The target was a DSBA-like thioredoxin domain-containing protein from Streptomyces, possibly just one domain of it. The site combined one face of a helix with neighbouring strands and loops, and the binder was an antibody Fv.

Target sequence: MFAEFAVISLARPRPFREPECMPSGMGWRRWVRQALPRRTARTCCWYHGGDWHAVSAMALDVLNRAWAQGIAAEDMEEFAVAHAAAAGADRWQSEALATLFSVSDAIQPASESGYVNGQHRSQAMLEAGVRRTVVLWIVPAT

Starting Fv: VH: QVQLQESGPGLVKPSQTLSLTCSFSGFDSDIPAVWVGWIRQPSGKGLEWLAHISLQGDAAYNPSLKSRLTISKDTSKNQVSLKITSVTAADTAVYFCARLTLTIHAIDSWGQGTLVTVSS VL: DIQMTQSTSSLSASVGDRVTITCRASQSVDLYVNWYQQKPGKAVKLLIYWASILHSGVPSRFSGSGSGTDYTLTISSLQQEDFATYFCQQNLKGRATFGQGTKLEIK

Predicted structure:
Amino acid sequence: MFAEFAVISLARPRPFREPECMPSGMGWRRWVRQALPRRTARTCCWYHGGDWHAVSAMALDVLNRAWAQGIAAEDMEEFAVAHAAAAGADRWQSEALATLFSVSDAIQPASESGYVNGQHRSQAMLEAGVRRTVVLWIVPAT
Amino acid sequence: QVQLQESGPGLVKPSQTLSLTCSFSGFDSDIPAVWVGWIRQPSGKGLEWLAHISLQGDAAYNPSLKSRLTISKDTSKNQVSLKITSVTAADTAVYFCARLTLTIHAIDSWGQGTLVTVSS
Amino acid sequence: DIQMTQSTSSLSASVGDRVTITCRASQSVDLYVNWYQQKPGKAVKLLIYWASILHSGVPSRFSGSGSGTDYTLTISSLQQEDFATYFCQQNLKGRATFGQGTKLEIK
């Protein structure tokens, strides 16, 4: 289930790729970034290569439109890519948006303390000062 | 604190248009995936969803009633309104304003409801 | 259109009982199932969302389960304040469809 979530409420990311530009998770510094965000794109890695505020805004608009149109979870990636194209998104923005709505690649928090997936994108969003984004919650069948 | 307050006519004659207004307050301005809308309950019966509108203006309607329903918002007044045309006795119900969020994909807040009676 | 069916319209139970209320969807709803409590004179309350997640402030004696078309709400040890009407609801595809309700009564 794709859902809106507060970025500051995500568990501390522990990125393991790109150690030179993402050396550690953001503990207390995430509150600094909410006040003093890094919004400038960089060339150090893909995760810093674009505007996460634009991507998160598109993601939230996709979430609203998809509910109104009854888009199934497995079709959300395709729907999101179509939305990005209609909005004139650049290549990086379209790729980033598609990853947020991929069932295999989406940001997927674990219950209270960690991640199933998405630590590097969560780190990049925290650094950029993004407030709200889309995550994938998977509820185990019982 | 989220508050939802329904306002309606109480009594409506058959064939007329029923107009309802929901005034809302206490929404977190940082939550963009919020929908406000209407659910009704005839006496002694279950809940029937009517329509919801997002604060961005996307609307969703119960398809069996869609031809009679119009939902609208006035963001400057923090209000959502519903019109139901050509009412009959079957439209007699308690009408609830309700908030749906895509944070949890559920109705997390309900008004107290307002009774509307359709009678000659 | 998706229909939600609560086959039991009324249940009688005593304080301390374990109670199970069932809900069946006409097609798979992918865990987009919510449970609500309605008491006379009170606002309707959300209990469970996403089939099994307890809403904030809801007592831990409430639990939800299910998958596909079959969903249940369980009250592990019934309390006096739990006598109410319970509705399941699907929230898939930009529409909300409610079950008919199950009224939980004393005795």

All structures and binding effects described here came from computation, and none was measured. Numbering runs sequentially along each chain and follows no antibody scheme. Binder residues carry a VH or VL label, and unlabelled residues belong to the target.

In the starting model, the Fv met the helix around N64 and W67, the strand from M1 to E4, and a patch at W137 and V139. Each mutant was built on and compared with the best design so far, called the reference.

## Mutant 1: VH T103N/VL N91R

Given VH T103N/VL N91R, the Fv was predicted to bind far worse. VH T103 had hydrogen-bonded to E4, while VL N91 had lain against W67 and made a backbone hydrogen bond with it. The mutant could not be placed reliably on the target. A long, charged arginine may have crowded W67, but the two mutations could not be judged separately. Both were dropped.

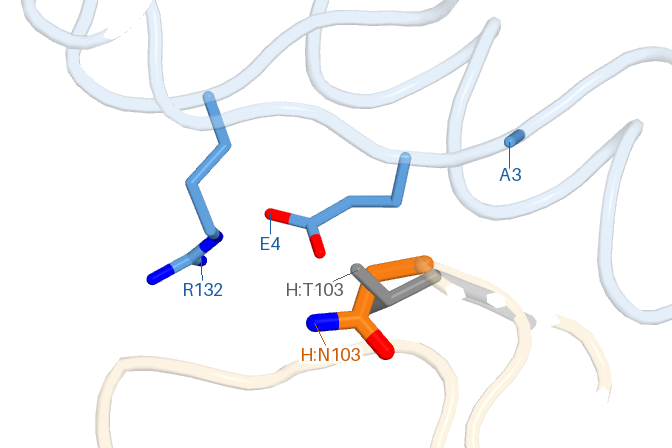
VH T103N near A3, E4 and R132, with the old side chain in gray, the new one in orange and target residues in blue. Each close-up shows one of several predicted models, with close polar atoms joined by dashes; the text counts only contacts that most of the models share.

## Mutant 2: VL R95V

The computed verdict on VL R95V was a neutral change. The arginine had made no consistent contact with the target, and the valine only grazed W67. With little apparently lost or gained, the reference stayed as it was.

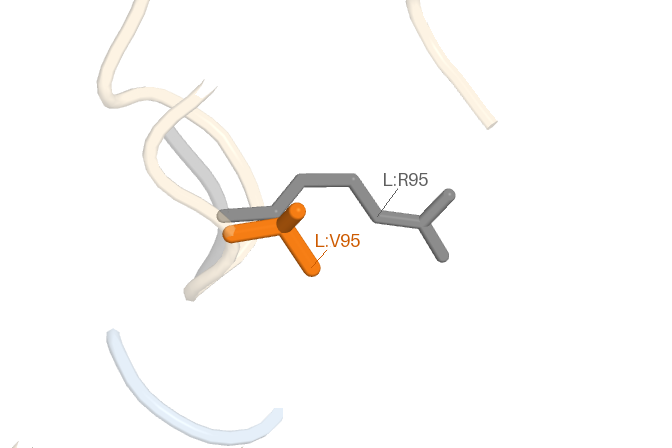
VL R95V, with no target residue close enough to be drawn.

## Mutant 3: VH L102R

The predicted effect of VH L102R on binding was strongly negative. The leucine had nestled against L63 and W67 while its backbone paired with that of E4. No trustworthy model of the complex emerged with arginine, plausibly because burying a charge against those hydrophobic side chains is costly. The leucine stayed.

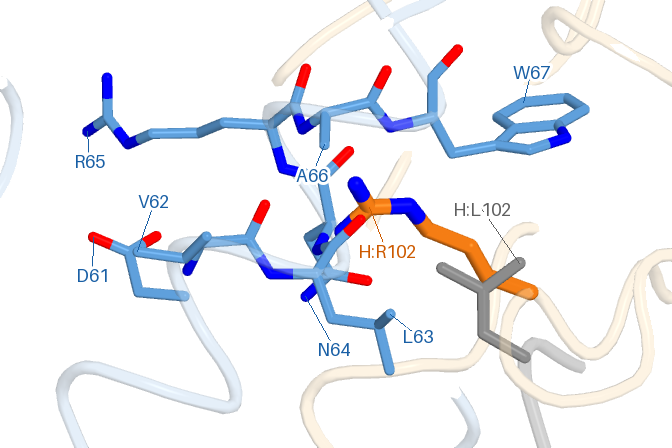
VH L102R laid onto the reference pose, beside target residues D61 to W67.

## Mutant 4: VL Y32D

Grafting VL Y32D onto the reference loosened its predicted grip. Both tyrosine and aspartate rested against M1, but a small carboxylate was probably a poorer partner for methionine than a broad aromatic ring. The hydrogen bond from VH T103 to E4 also disappeared, and the mutation was discarded.

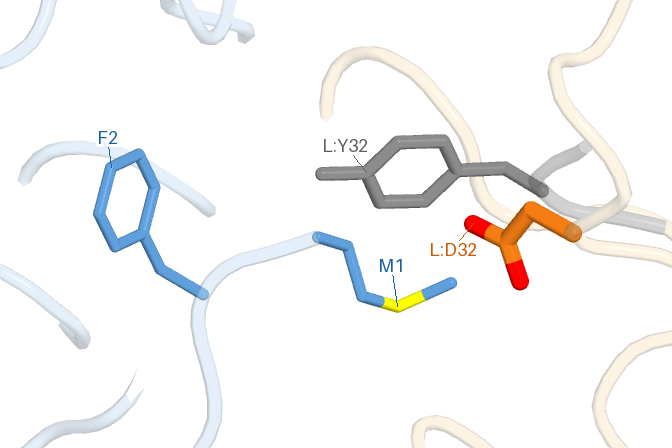
VL Y32D beside target M1 and F2.

## Mutant 5: VL G94I

With VL G94I, the Fv was expected to bind worse. The glycine had formed a backbone-to-backbone hydrogen bond with W67. Isoleucine traded that for packing against W67 and A68, and VL N91 lost its hold on W67. VL Y32 gained a hydrogen bond to the M1 backbone, while VH T103 lost its bond to E4. The branched side chain seemed to hinder the loop's close approach, and glycine was retained.

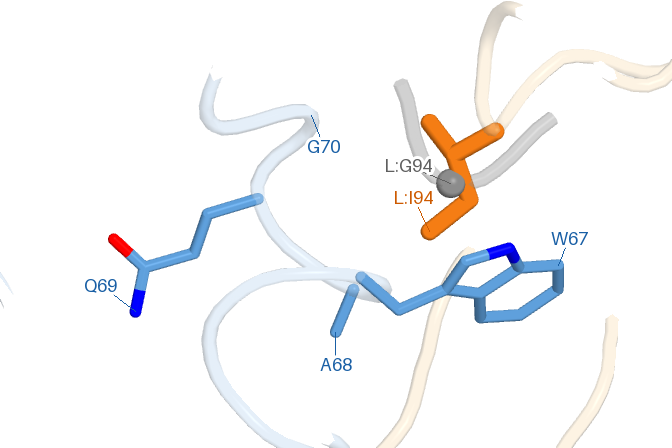
VL G94I beside target W67, A68, Q69 and G70.

## Mutant 6: VH A33S

In sum, VH A33S was a predicted improvement. Alanine had simply packed against E4. Serine kept that contact and added hydrogen bonds to E4 and N64, plus a backbone hydrogen bond to E4. Nearby, VH T103 switched from hydrogen bonding to packing with E4, and VH P32 left L60. A small hydroxyl group appeared to suit this polar spot between strand and helix. This mutant became the reference.

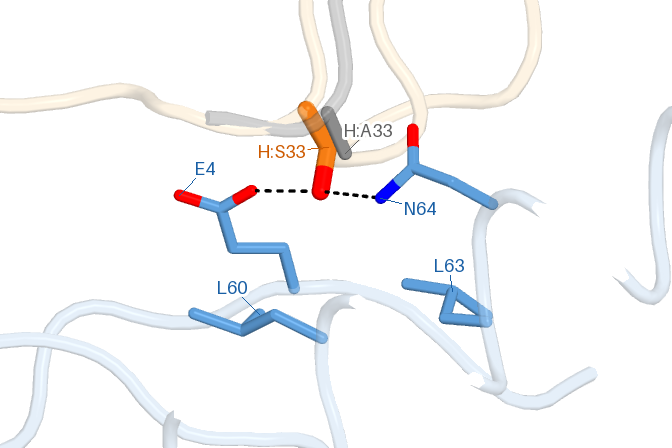
VH A33S among target E4, L60, L63 and N64.

## Mutant 7: VL L31G

The modelled effect of VL L31G on binding was positive. Leucine had packed against V139, which glycine hardly reached. However, neighbouring VL Y32 now settled onto V139 and hydrogen-bonded to the W137 backbone, although VL W50 lost contact with M1. Removing a side chain may have given the tyrosine room to sit better. The mutation was carried forward.

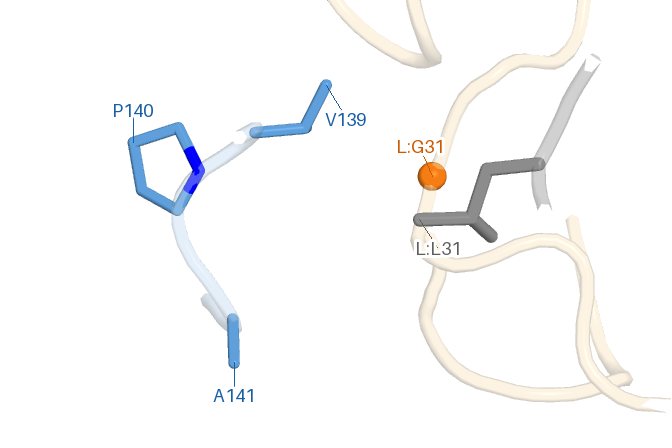
VL L31G near target V139, P140 and A141.

## Mutant 8: VL G31M

Adding VL G31M to the reference weakened its computed hold on the target. Methionine merely brushed V139 and A141, and nothing else shifted, so the contacts did not explain the loss. Still, glycine had now outperformed two large hydrophobic residues here, suggesting that space or backbone freedom mattered. It was kept.

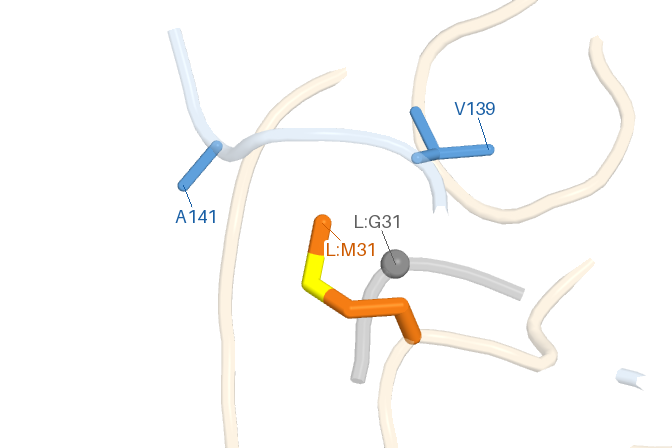
VL G31M near target V139 and A141.

## Mutant 9: VH L102F

Once given VH L102F, the Fv was predicted to bind far worse. Phenylalanine still lay against L63 and W67, but lacked leucine's contact with N64 and its backbone pairing with E4. VH D30 also lost a backbone hydrogen bond to R132, and a new salt bridge from VH D58 to R65 did not compensate. Leucine was retained, and its advantage over both arginine and phenylalanine suggested that shape mattered alongside hydrophobicity.

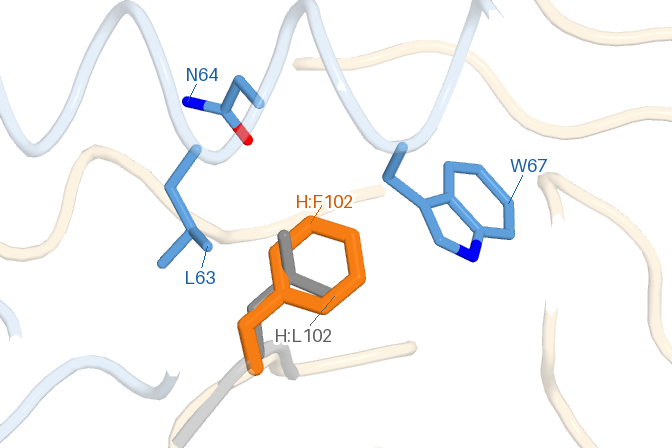
VH L102F beside target L63, N64 and W67.

## Mutant 10: VH P32F/T103S

The prediction for VH P32F/T103S came out as an improvement. Where proline had rested on E4, phenylalanine made a backbone hydrogen bond to E4 and reached L60 and D61. Serine packed against E4 as threonine had. Elsewhere, VH Q56 gained a hydrogen bond to N64 as VH S33 lost one, VL N91 gained a backbone bond to W67, and VH D58 no longer sat close to the like-charged D61.

Replacing proline frees a backbone NH, and an aromatic ring can cover more of a helix, so either might have helped. Neither mutation was tested alone, however, and both entered the reference.

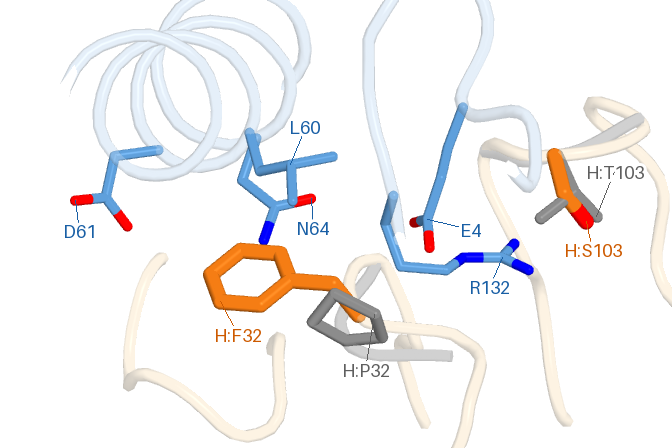
VH P32F/T103S with target E4, L60, D61, N64 and R132.

## Mutant 11: VH D58S

VH D58S had a strongly negative effect on predicted binding. Aspartate had lain against N64 and R65, whereas serine only skimmed R65. Contacts from VH F32 to D61 and VL K93 to A72 also went, despite some added packing at E4 and N64. The aspartate's reach and its negative charge near R65 were probably useful, and it stayed.

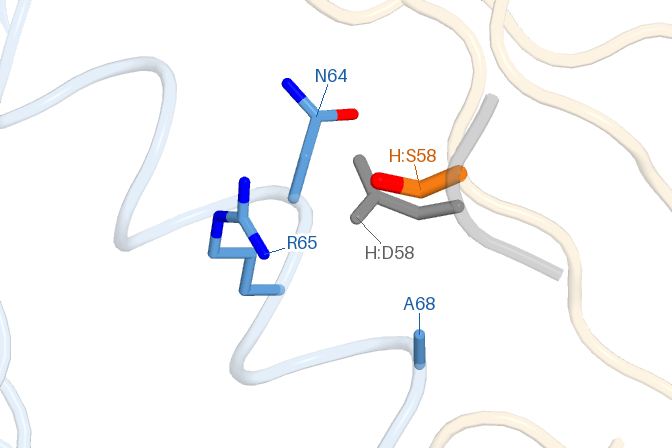
VH D58S near target N64, R65 and A68.

## Mutant 12: VH S54F/L100N

Putting VH S54F/L100N into the reference greatly loosened its expected grip. VH S54 had lightly touched N64, and VH L100 had packed against W67. The mutant gave no dependable pose. Phenylalanine might have crowded the helix, or polar asparagine might have deprived W67 of a hydrophobic partner, but the pair left that unresolved. Neither was kept.

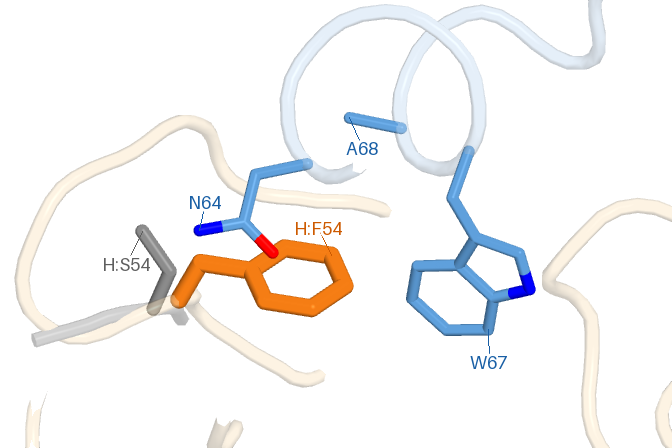
VH S54F laid onto the reference pose, near target N64, W67 and A68.

## Mutant 13: VH H105M/VL D30G

Carrying VH H105M/VL D30G, the Fv was expected to bind about as well as before. Methionine preserved histidine's contact with M1, but not its packing on A3 or its hydrogen bond to the F2 backbone. VL position 30 only grazed V139 either way. VL Y32 gained contact with W137, while VH D58 left R65 and VL W50 left A3. These changes may have been minor or may have cancelled out, and the reference was unchanged.

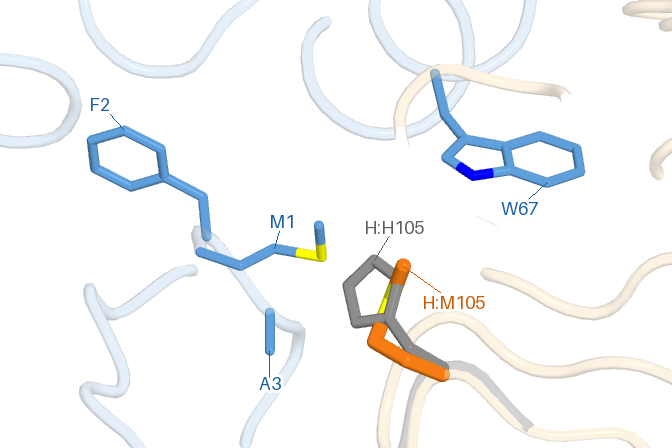
VH H105M with target M1, F2, A3 and W67.

## Mutant 14: VH F32Y

VH F32Y amounted to a neutral change in the prediction. Tyrosine reproduced the backbone hydrogen bond to E4 and the packing against L60 and D61. Its hydroxyl found no new partner, suggesting that either ring served. Phenylalanine remained.

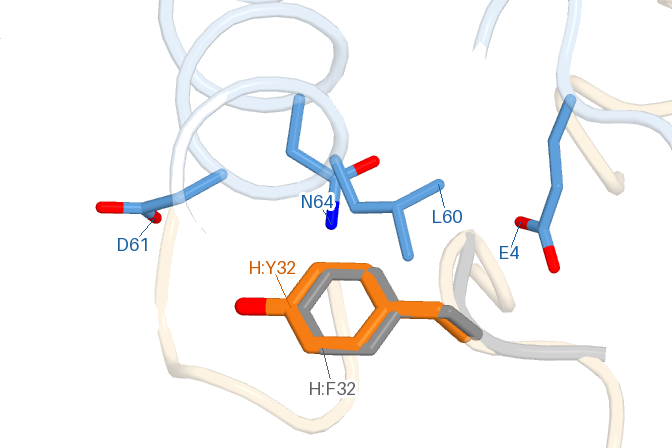
VH F32Y beside target E4, L60, D61 and N64.

## Mutant 15: VH S103Y

The computed effect of VH S103Y on binding was negative. Serine had sat against E4, whereas tyrosine made only glancing contacts with A3, E4, F5 and R132. The backbone hydrogen bond from framework residue VL G66 to T142 was lost too. The ring was probably too large to settle against the strand, and serine was kept.

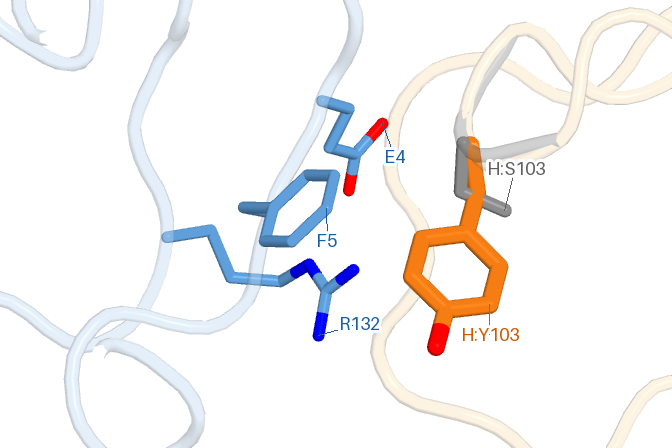
VH S103Y near target E4, F5 and R132.

## Mutant 16: VH S33R

Grafting VH S33R onto the reference sharply weakened its predicted grip. Arginine packed against E4 and L60 but lost serine's hydrogen bonds to E4. Neighbouring VH F32 gave up E4, L60 and D61 and touched R132 instead. Although arginine complements glutamate in charge, its bulk apparently disrupted the loop's fit, and it was rejected.

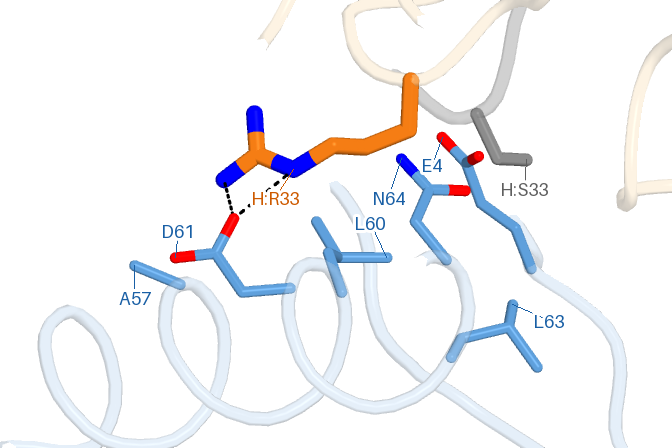
VH S33R among target E4, A57, L60, D61, L63 and N64.

## The best design and what the target favored

The best design overall was mutant 10, which carried VH P32F/A33S/T103S and VL L31G and was predicted to bind far better than the start.

Final Fv: VH: QVQLQESGPGLVKPSQTLSLTCSFSGFDSDIFSVWVGWIRQPSGKGLEWLAHISLQGDAAYNPSLKSRLTISKDTSKNQVSLKITSVTAADTAVYFCARLTLSIHAIDSWGQGTLVTVSS VL: DIQMTQSTSSLSASVGDRVTITCRASQSVDGYVNWYQQKPGKAVKLLIYWASILHSGVPSRFSGSGSGTDYTLTISSLQQEDFATYFCQQNLKGRATFGQGTKLEIK

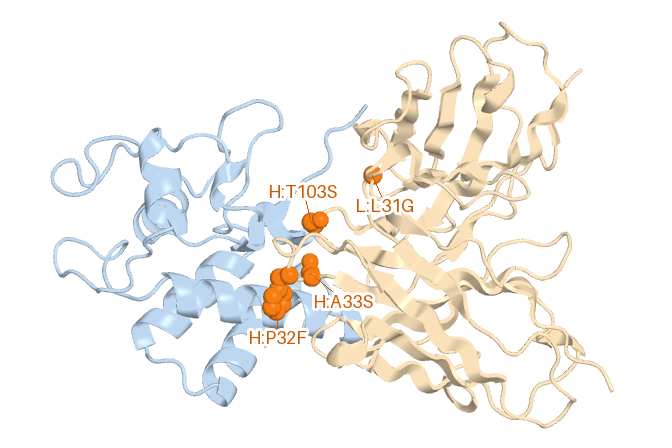
The whole final complex, with the target in pale blue, the binder in pale orange and side chains that differ from the start as orange spheres.

The modelled interface centred on E4 and the helix face around N64 and W67. VH L102 bridged the two, with VH W35 and VH L100 also covering W67, and VL N91 and VL G94 making backbone hydrogen bonds to it. VL Y32, VL W50 and VH H105 together covered the patch formed by M1, A3, W137 and V139.

In VH, the predictions favored leucine at 102, serine at 33, a small residue at 103 and aspartate at 58 beside R65, with phenylalanine or tyrosine equally acceptable at 32. In VL, they favored glycine at 31 and 94, and tyrosine over aspartate at 32. They disfavored arginine or phenylalanine at VH 102, and bulky side chains at VH 33, VH 103, VL 31 and VL 94. Extra packing or a promising charge generally did not pay when it cost the backbone hydrogen bonds to E4 or W67.